The starting design is a 63-residue minibinder set against a putative oxidoreductase from Dermatophilaceae. All structures here are models, and every effect on binding is a computed estimate that has not been tested in the lab.

Target sequence: MSVETAYEDVCALTELLPERAAAAWVGGAQVALVRLLDDSVYAVAQHDPFSGANVMSRGIVGSAIVDGEQVPTLQSPMYKQAFDVRTGVCLTDPAVALATWPVQVCEGRVCVARAPHAGASLDASTSSATAVTEAG

Starting binder: DDFDYYYVIFNGEPFETKEDNLLKVVELLAKENGIKKKYILQFDEDDGNYYAKNSPFTFKRKR

Backbone model:
Amino acid sequence: MSVETAYEDVCALTELLPERAAAAWVGGAQVALVRLLDDSVYAVAQHDPFSGANVMSRGIVGSAIVDGEQVPTLQSPMYKQAFDVRTGVCLTDPAVALATWPVQVCEGRVCVARAPHAGASLDASTSSATAVTEAG
Amino acid sequence: DDFDYYYVIFNGEPFETKEDNLLKVVELLAKENGIKKKYILQFDEDDGNYYAKNSPFTFKRKR
Repeated sequence: MSVETAYEDVCALTELLPERAAAAWVGGAQVALVRLLDDSVYAVAQHDPFSGANVMSRGIVGSAIVDGEQVPTLQSPMYKQAFDVRTGVCLTDPAVALATWPVQVCEGRVCVARAPHAGASLDASTSSATAVTEAG
Repeated sequence: DDFDYYYVIFNGEPFETKEDNLLKVVELLAKENGIKKKYILQFDEDDGNYYAKNSPFTFKRKR
């Protein structure tokens, strides 16, 4: 079976507001799209793992310093946890992460992969341990 | 304190759903009506409502 990643054409870049998030349906999942000032676009899960609800697109886009690097963040509207939009990792609880999706912006169109990146899912805290248990 | 209910209004007809399902309802209605365009939803903190730009969908917060 081919490992080909299929993308959905979701919206025009101009439909996204800079430094804001919007919600989209991609591949049967609710995804929060974040457009930054440099026109980069990131896709993270709309599902907030702390509140249990699909509300991440209501969150605040911002930035934080992580290991001396400024990283773009999306802060939950409910419980204020901030997530690195590139990796999905919660800055205050690294064991928790939002799933993230590959995004391509081409000729003014935002295309999002139908499947999230491996290892960035909500199941990452439980699913990855089995492959390495003998080492530990 | 919980997530609100909304009406998704399409062709003048309201479809009641919980906030968690807004996108699902929009996707289903578009599909059932042969609309292949994807829509994105944005939330406005000032009025507490959602908007789908360039779409036939409007939203009304229930209460």

The binder presents its first helix and the edge of a sheet. From the helix, Glu19 forms a salt bridge with target Arg58, Asp20 hydrogen-bonds to target Gln30 and Asn54, Leu23 rests against target Ala23, Ala24 and Gln30, and Lys24 and Glu27 lie against target Trp25. In a loop, binder Lys38 pairs with target Glu8, while Ile40 meets target Cys11, Glu15 and Ala22.

On the third strand, binder Leu41 bonds backbone to backbone with target Ala23, and Gln42 touches target Ala22. Binder Phe43 and Tyr50 sit against target Arg58, and Phe3 reaches target Ala53. Each candidate is compared with the working design, which begins as this sequence, and every edit is to the binder.

## Candidate 1: K24V/F43D

Problem: What follows from K24V in the first helix and F43D on the third strand?

Solution: Computed binding goes down. Val24 still touches target Trp25, and Asp43 adds a salt bridge with target Arg58. The new charge pair may not repay the loss of an aromatic ring or of lysine's long chain, though the two edits cannot be judged separately.

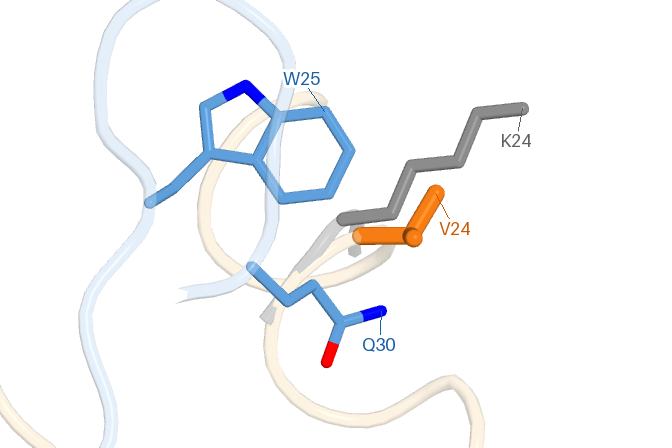
K24V is shown near target Trp25 and Gln30, with the old side chain gray, the new one orange and target residues blue. In every panel, a dashed line is a polar contact in that particular model; some don't hold up in repeat predictions, and the text doesn't count them.

## Candidate 2: K38A/L41F

Problem: How does the binder fare with K38A in a loop and L41F on the third strand?

Solution: It ranks far lower, and cannot be placed reliably on the target. Alanine lacks the reach and charge with which Lys38 engages target Glu8, Val10 and the Trp25 backbone. A bulkier residue at 41 might also disturb the backbone pairing with target Ala23, so either edit could be responsible.

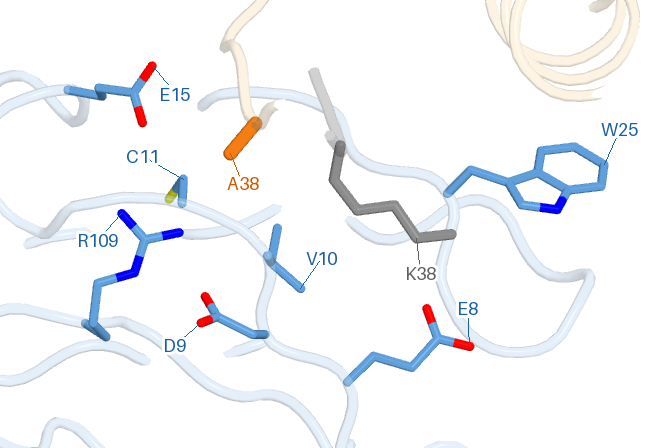
K38A is laid onto the earlier design's pose, near target Glu8, Val10 and Trp25.

## Candidate 3: F3W/K53M

Problem: Do two loop edits, F3W and K53M, alter the prediction?

Solution: The ranking is essentially unchanged, and the working design stays. Trp3 gives up the contact with target Ala53. Met53 settles against target Glu15, which lysine only grazed, and binder Asn54 gains a hydrogen bond to that glutamate. These changes may offset each other, or each may matter little.

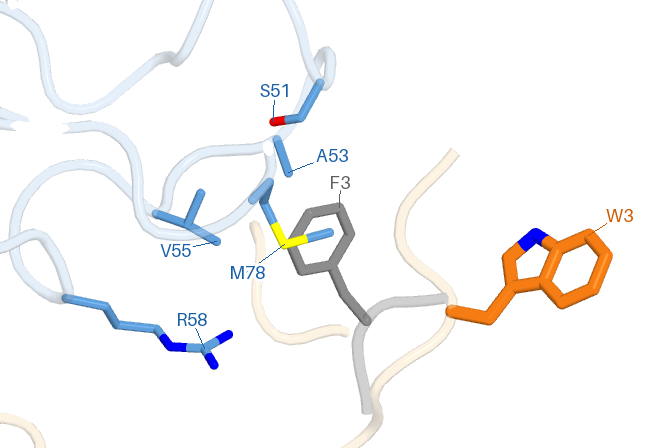
F3W is shown with target Ser51, Ala53 and Met78.

## Candidate 4: L23N/I40M

Problem: What happens with L23N in the first helix and I40M in a loop?

Solution: The pair is predicted to impair binding. Asn23 adds a hydrogen bond to the backbone of target Ala23, and Met40 spreads to target Val10, Ala24 and Leu33 while leaving Glu15. Broader contact need not mean a better fit: burying a polar amide or holding a flexible methionine still may be costly.

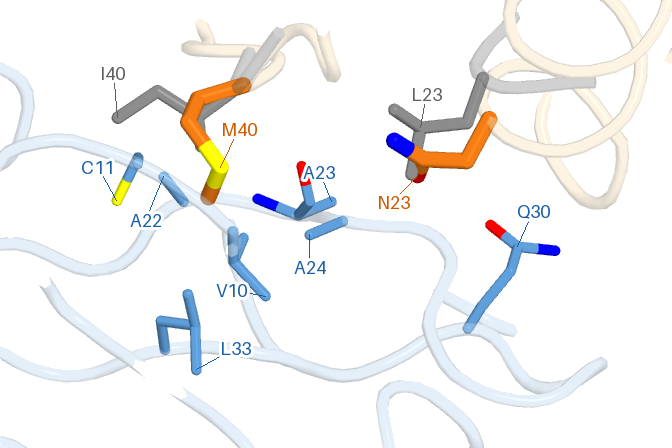
I40M and L23N are shown among target Val10, Cys11, Ala22, Ala23, Ala24, Gln30 and Leu33.

## Candidate 5: I40V/Q42H

Problem: What about I40V in that loop, with Q42H on the adjoining strand?

Solution: Computed binding goes up, and both edits enter the working design. The shorter Val40 keeps target Cys11 and Ala22 but releases Glu15. His42 stays against target Ala22 and hydrogen-bonds to the Glu15 backbone. A polar ring plausibly suits that backbone, though neither edit is tested alone.

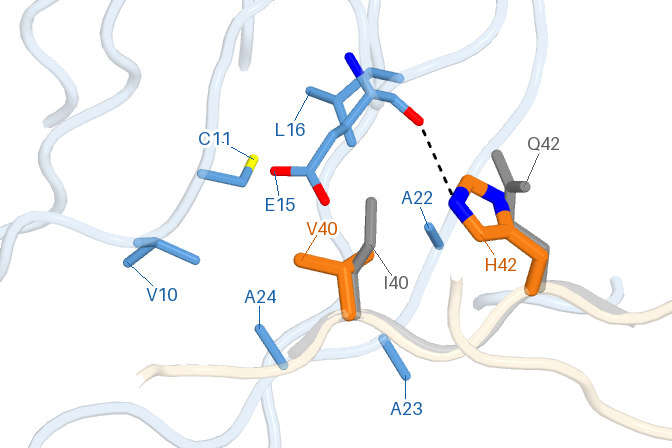
I40V and Q42H are shown with target Cys11, Glu15, Leu16 and Ala22.

## Candidate 6: D20S

Problem: What does D20S do on its own in the first helix?

Solution: It is predicted to improve binding and is carried forward. Ser20 preserves the hydrogen bonds to target Gln30 and Asn54, and binder Glu19 gains contact with target Val55. A small, neutral side chain probably fits this close approach more easily than a carboxylate, which is costly to strip of water.

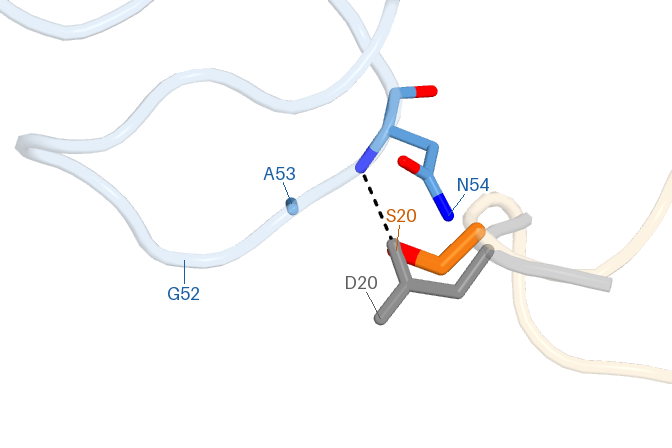
D20S is shown beside target Gly52, Ala53 and Asn54.

## Candidate 7: S20H

Problem: How does S20H compare at the same position?

Solution: This candidate ranks lower, so serine stays. His20 keeps the bonds made by its own backbone and lies against target Asn54, but it no longer makes serine's side-chain bond to the Asn54 backbone, bonding to that residue in another way. The ring may be too large for the original geometry.

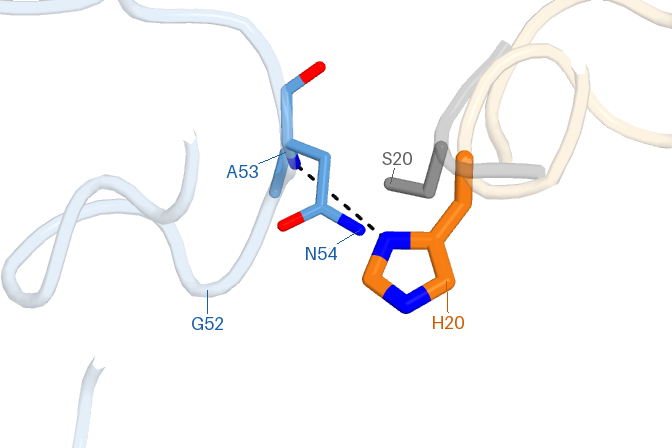
S20H is shown beside target Gly52, Ala53 and Asn54.

## Candidate 8: P14K

Problem: Does P14K, on the second strand, make a difference?

Solution: Computed binding holds about level, and the edit is not kept. Neither proline nor lysine makes lasting contact with the target here, which probably explains why so different a side chain has so little effect.

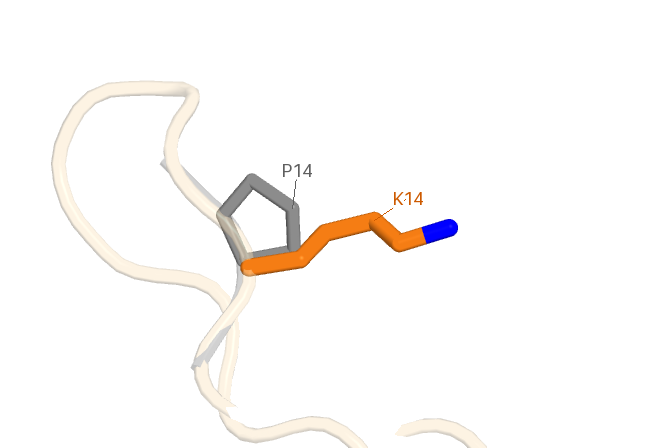
P14K is shown with no target residue near enough to draw.

## Candidate 9: F3Y/V40T

Problem: What comes of adding hydroxyl groups to two loops with F3Y/V40T?

Solution: The candidate ranks about the same and is set aside. Tyr3 loses the contacts Phe3 now makes with target Ser51, Ala53 and Met78. Thr40, shaped much like valine, keeps target Cys11 but loses Ala22. In possible compensation, binder His42 reaches target Leu16 and binder Lys53 bonds to the target Glu15 backbone.

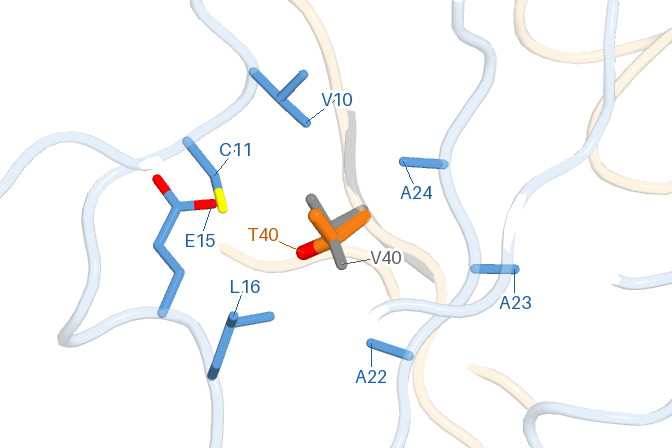
V40T is shown with target Val10, Cys11, Glu15 and Ala22.

## Candidate 10: E19Y/K38E

Problem: Where does E19Y in the first helix, with K38E in a loop, leave the design?

Solution: Computed binding goes down sharply. Tyr19 keeps target Val55 but loses the salt bridge to Arg58. Glu38 puts a negative charge beside target Glu8 and gives up lysine's hold on Val10 and the Trp25 backbone. Binder Ser20 also loses a bond to target Asn54. Breaking both charge pairs is the likely cause, in unknown shares.

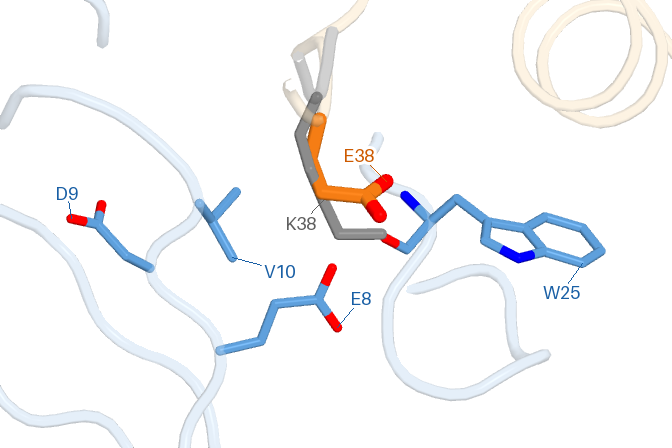
K38E is shown with target Glu8, Asp9, Val10 and Trp25.

## Candidate 11: L23Y/K53Q

Problem: What is the effect of L23Y in the first helix and K53Q in a loop?

Solution: They are predicted to impair binding severely. Tyr23 bonds to the backbone of target Ala23 but loses Gln30, while Gln53 remains peripheral. The binder moves, forming new salt bridges from Asp2 to target Arg58 and from Glu45 to target Arg20, but breaking the links from Glu19 to target Arg58 and from Ser20 to target Gln30. Tyrosine's bulk may be displacing the helix.

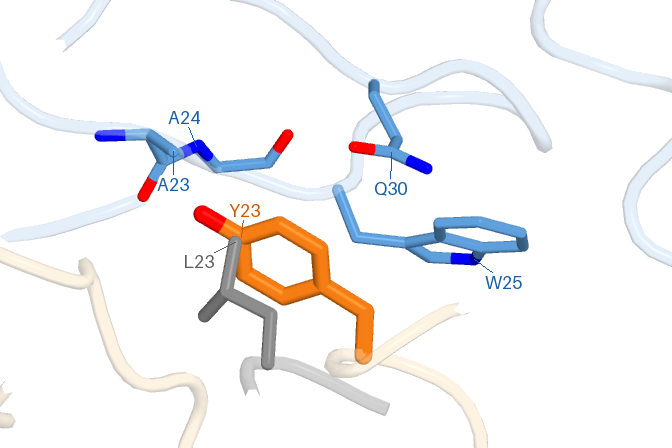
L23Y is shown with target Ala23, Ala24, Trp25 and Gln30.

## Candidate 12: L23G/Y51L

Problem: And L23G, paired with Y51L on the fourth strand?

Solution: This design ranks much lower. Gly23 only brushes target Trp25, leaving leucine's patch uncovered, and Leu51 loses a faint contact with target Leu17. The binder again changes position, with Glu19 leaving target Val55. Glycine offers no side chain and tends to loosen helices, though Y51L could also affect the fold.

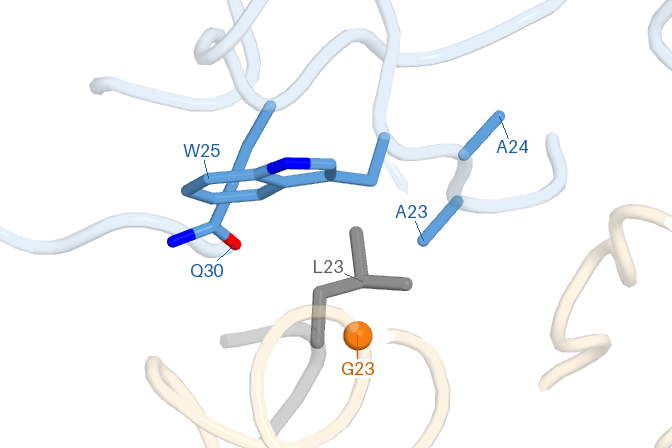
L23G is shown with target Ala23, Ala24, Trp25 and Gln30.

## Candidate 13: F3Y

Problem: What does F3Y do without a partner edit?

Solution: The ranking hardly moves, and Phe3 stays. This time Tyr3 hydrogen-bonds to the backbone of target Ser51 and Ala53, while losing contact with Met78. Aromatic swaps here keep changing the contacts without changing the outcome, which suggests that this loop contributes little.

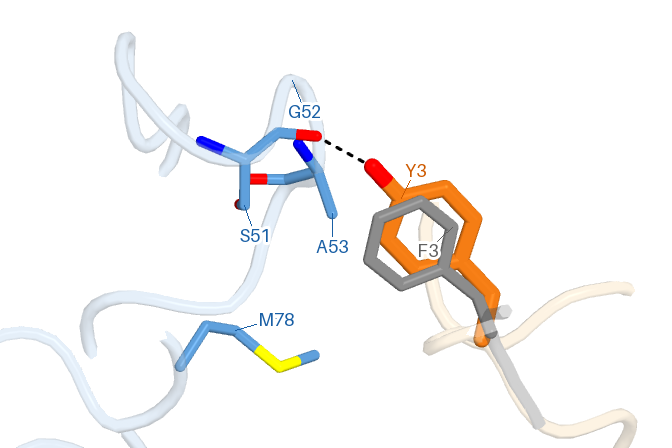
F3Y is shown with target Ser51, Gly52, Ala53 and Met78.

## Candidate 14: D4N/K53H

Problem: How do the loop edits D4N and K53H fare?

Solution: The pair ranks higher and joins the working design. Asn4 comes just within reach of target Arg58, His53 only skims target Glu15, and binder Tyr50 eases away from target Arg58. Both edits remove a charge at the rim, but these faint contacts do not explain the gain.

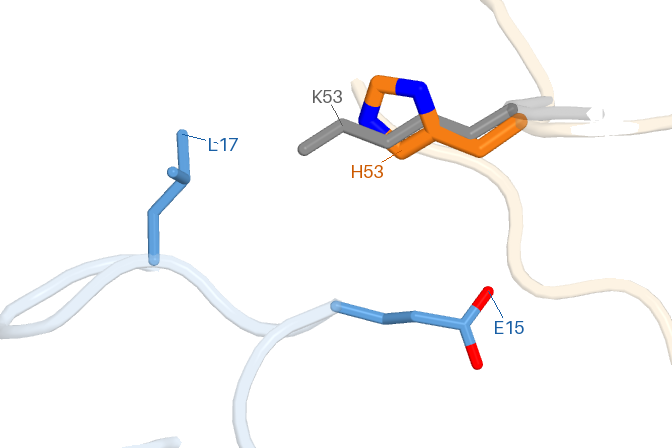
K53H is shown with target Glu15 and Leu17.

## Candidate 15: Y50V

Problem: What happens with Y50V on the fourth strand?

Solution: Computed binding drops steeply. Tyr50 only grazes target Arg58, and valine loses even that. Elsewhere, binder Glu19 leaves target Val55 and binder Ser20 loses its bond to the target Asn54 backbone. The ring may therefore support the binder's own structure and help position the helix.

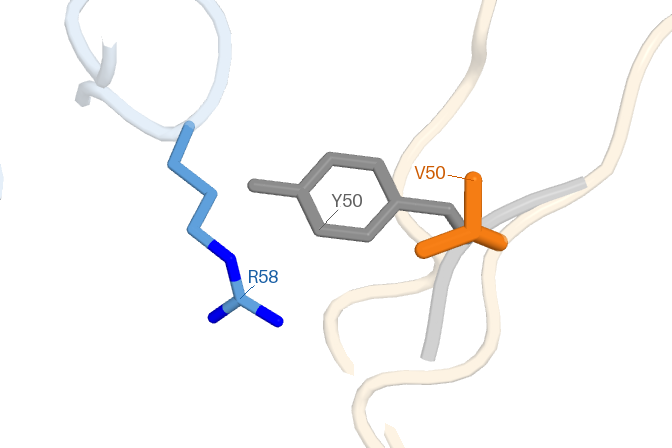
Y50V is shown with target Arg58.

## Candidate 16: Y50L

Problem: Does Y50L, with a longer side chain than valine, behave differently?

Solution: It too ranks far lower. Leu50 makes no lasting target contact, and binder Glu19 again parts from target Val55. Nonpolar bulk alone seems unable to replace tyrosine, whose ring or hydroxyl may matter more than its slight target contact suggests.

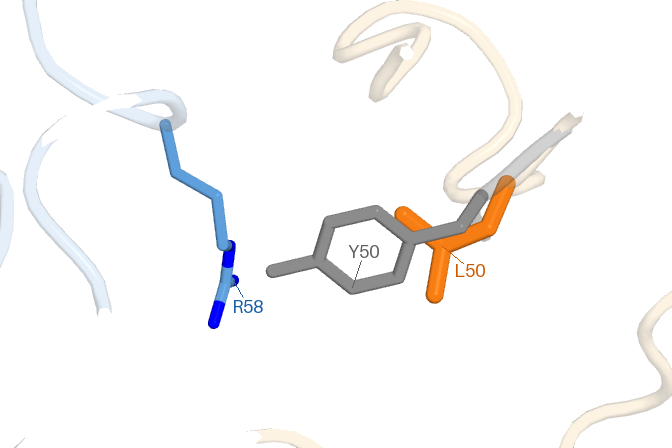
Y50L is shown with target Arg58.

## Candidate 17: S20N/N54G

Problem: What results from S20N in the first helix and N54G in a binder loop?

Solution: The edits are predicted to impair binding and are dropped. Asn20 keeps serine's hydrogen bonds and adds contact with target Ala53, but binder Val40 loses target Ala22. Binder position 54 is clear of the target before and after. A larger residue at 20 may fit less well, as aspartate and histidine suggest, or glycine may loosen the loop.

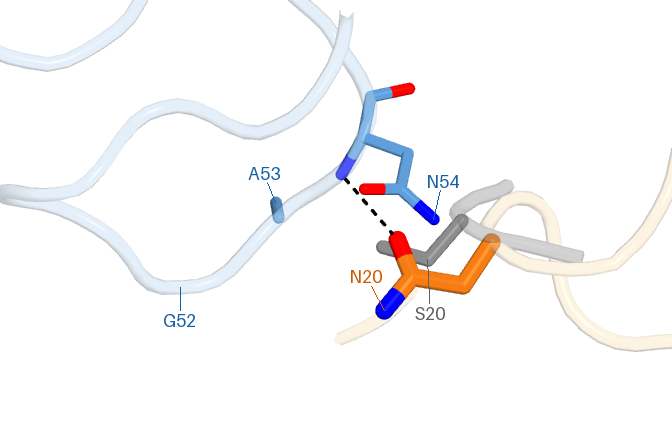
S20N is shown beside target Gly52, Ala53 and Asn54.

## What the target wants

The best design is candidate 14, carrying D4N/D20S/I40V/Q42H/K53H. It ranks far higher than the start, and its interface is modelled with confidence.

Final binder: DDFNYYYVIFNGEPFETKESNLLKVVELLAKENGIKKKYVLHFDEDDGNYYAHNSPFTFKRKR

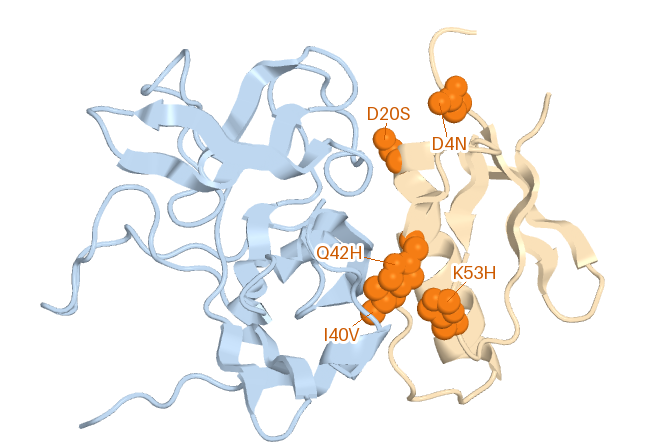
The final complex shows the target in pale blue, the binder in pale orange and the side chains that differ from the start as orange spheres.

On the binder's helix, the predictions favor an acid at 19 for target Arg58, a small neutral serine at 20 beside target Asn54, and a medium-sized nonpolar leucine at 23 over target Ala23 and Ala24. Lys24 and Glu27 cover target Trp25.

Along the loop and strands, they favor lysine at 38 for target Glu8, the backbone pairing of Leu41 with target Ala23, and compact Val40 together with His42 near target Cys11, Glu15 and Ala22. They also favor keeping Phe43 against target Arg58, and Tyr50 nearby. Several of these preferences rest on paired edits, with Tyr50 and Ser20 the most directly supported.

Positions 3 and 14 appear tolerant, and Asn4 with His53 is favored for unclear reasons. The predictions argue against breaking the charge pairs, enlarging position 20, putting glycine, asparagine or tyrosine at 23, and replacing Tyr50 with an aliphatic residue, even when an edit adds a contact.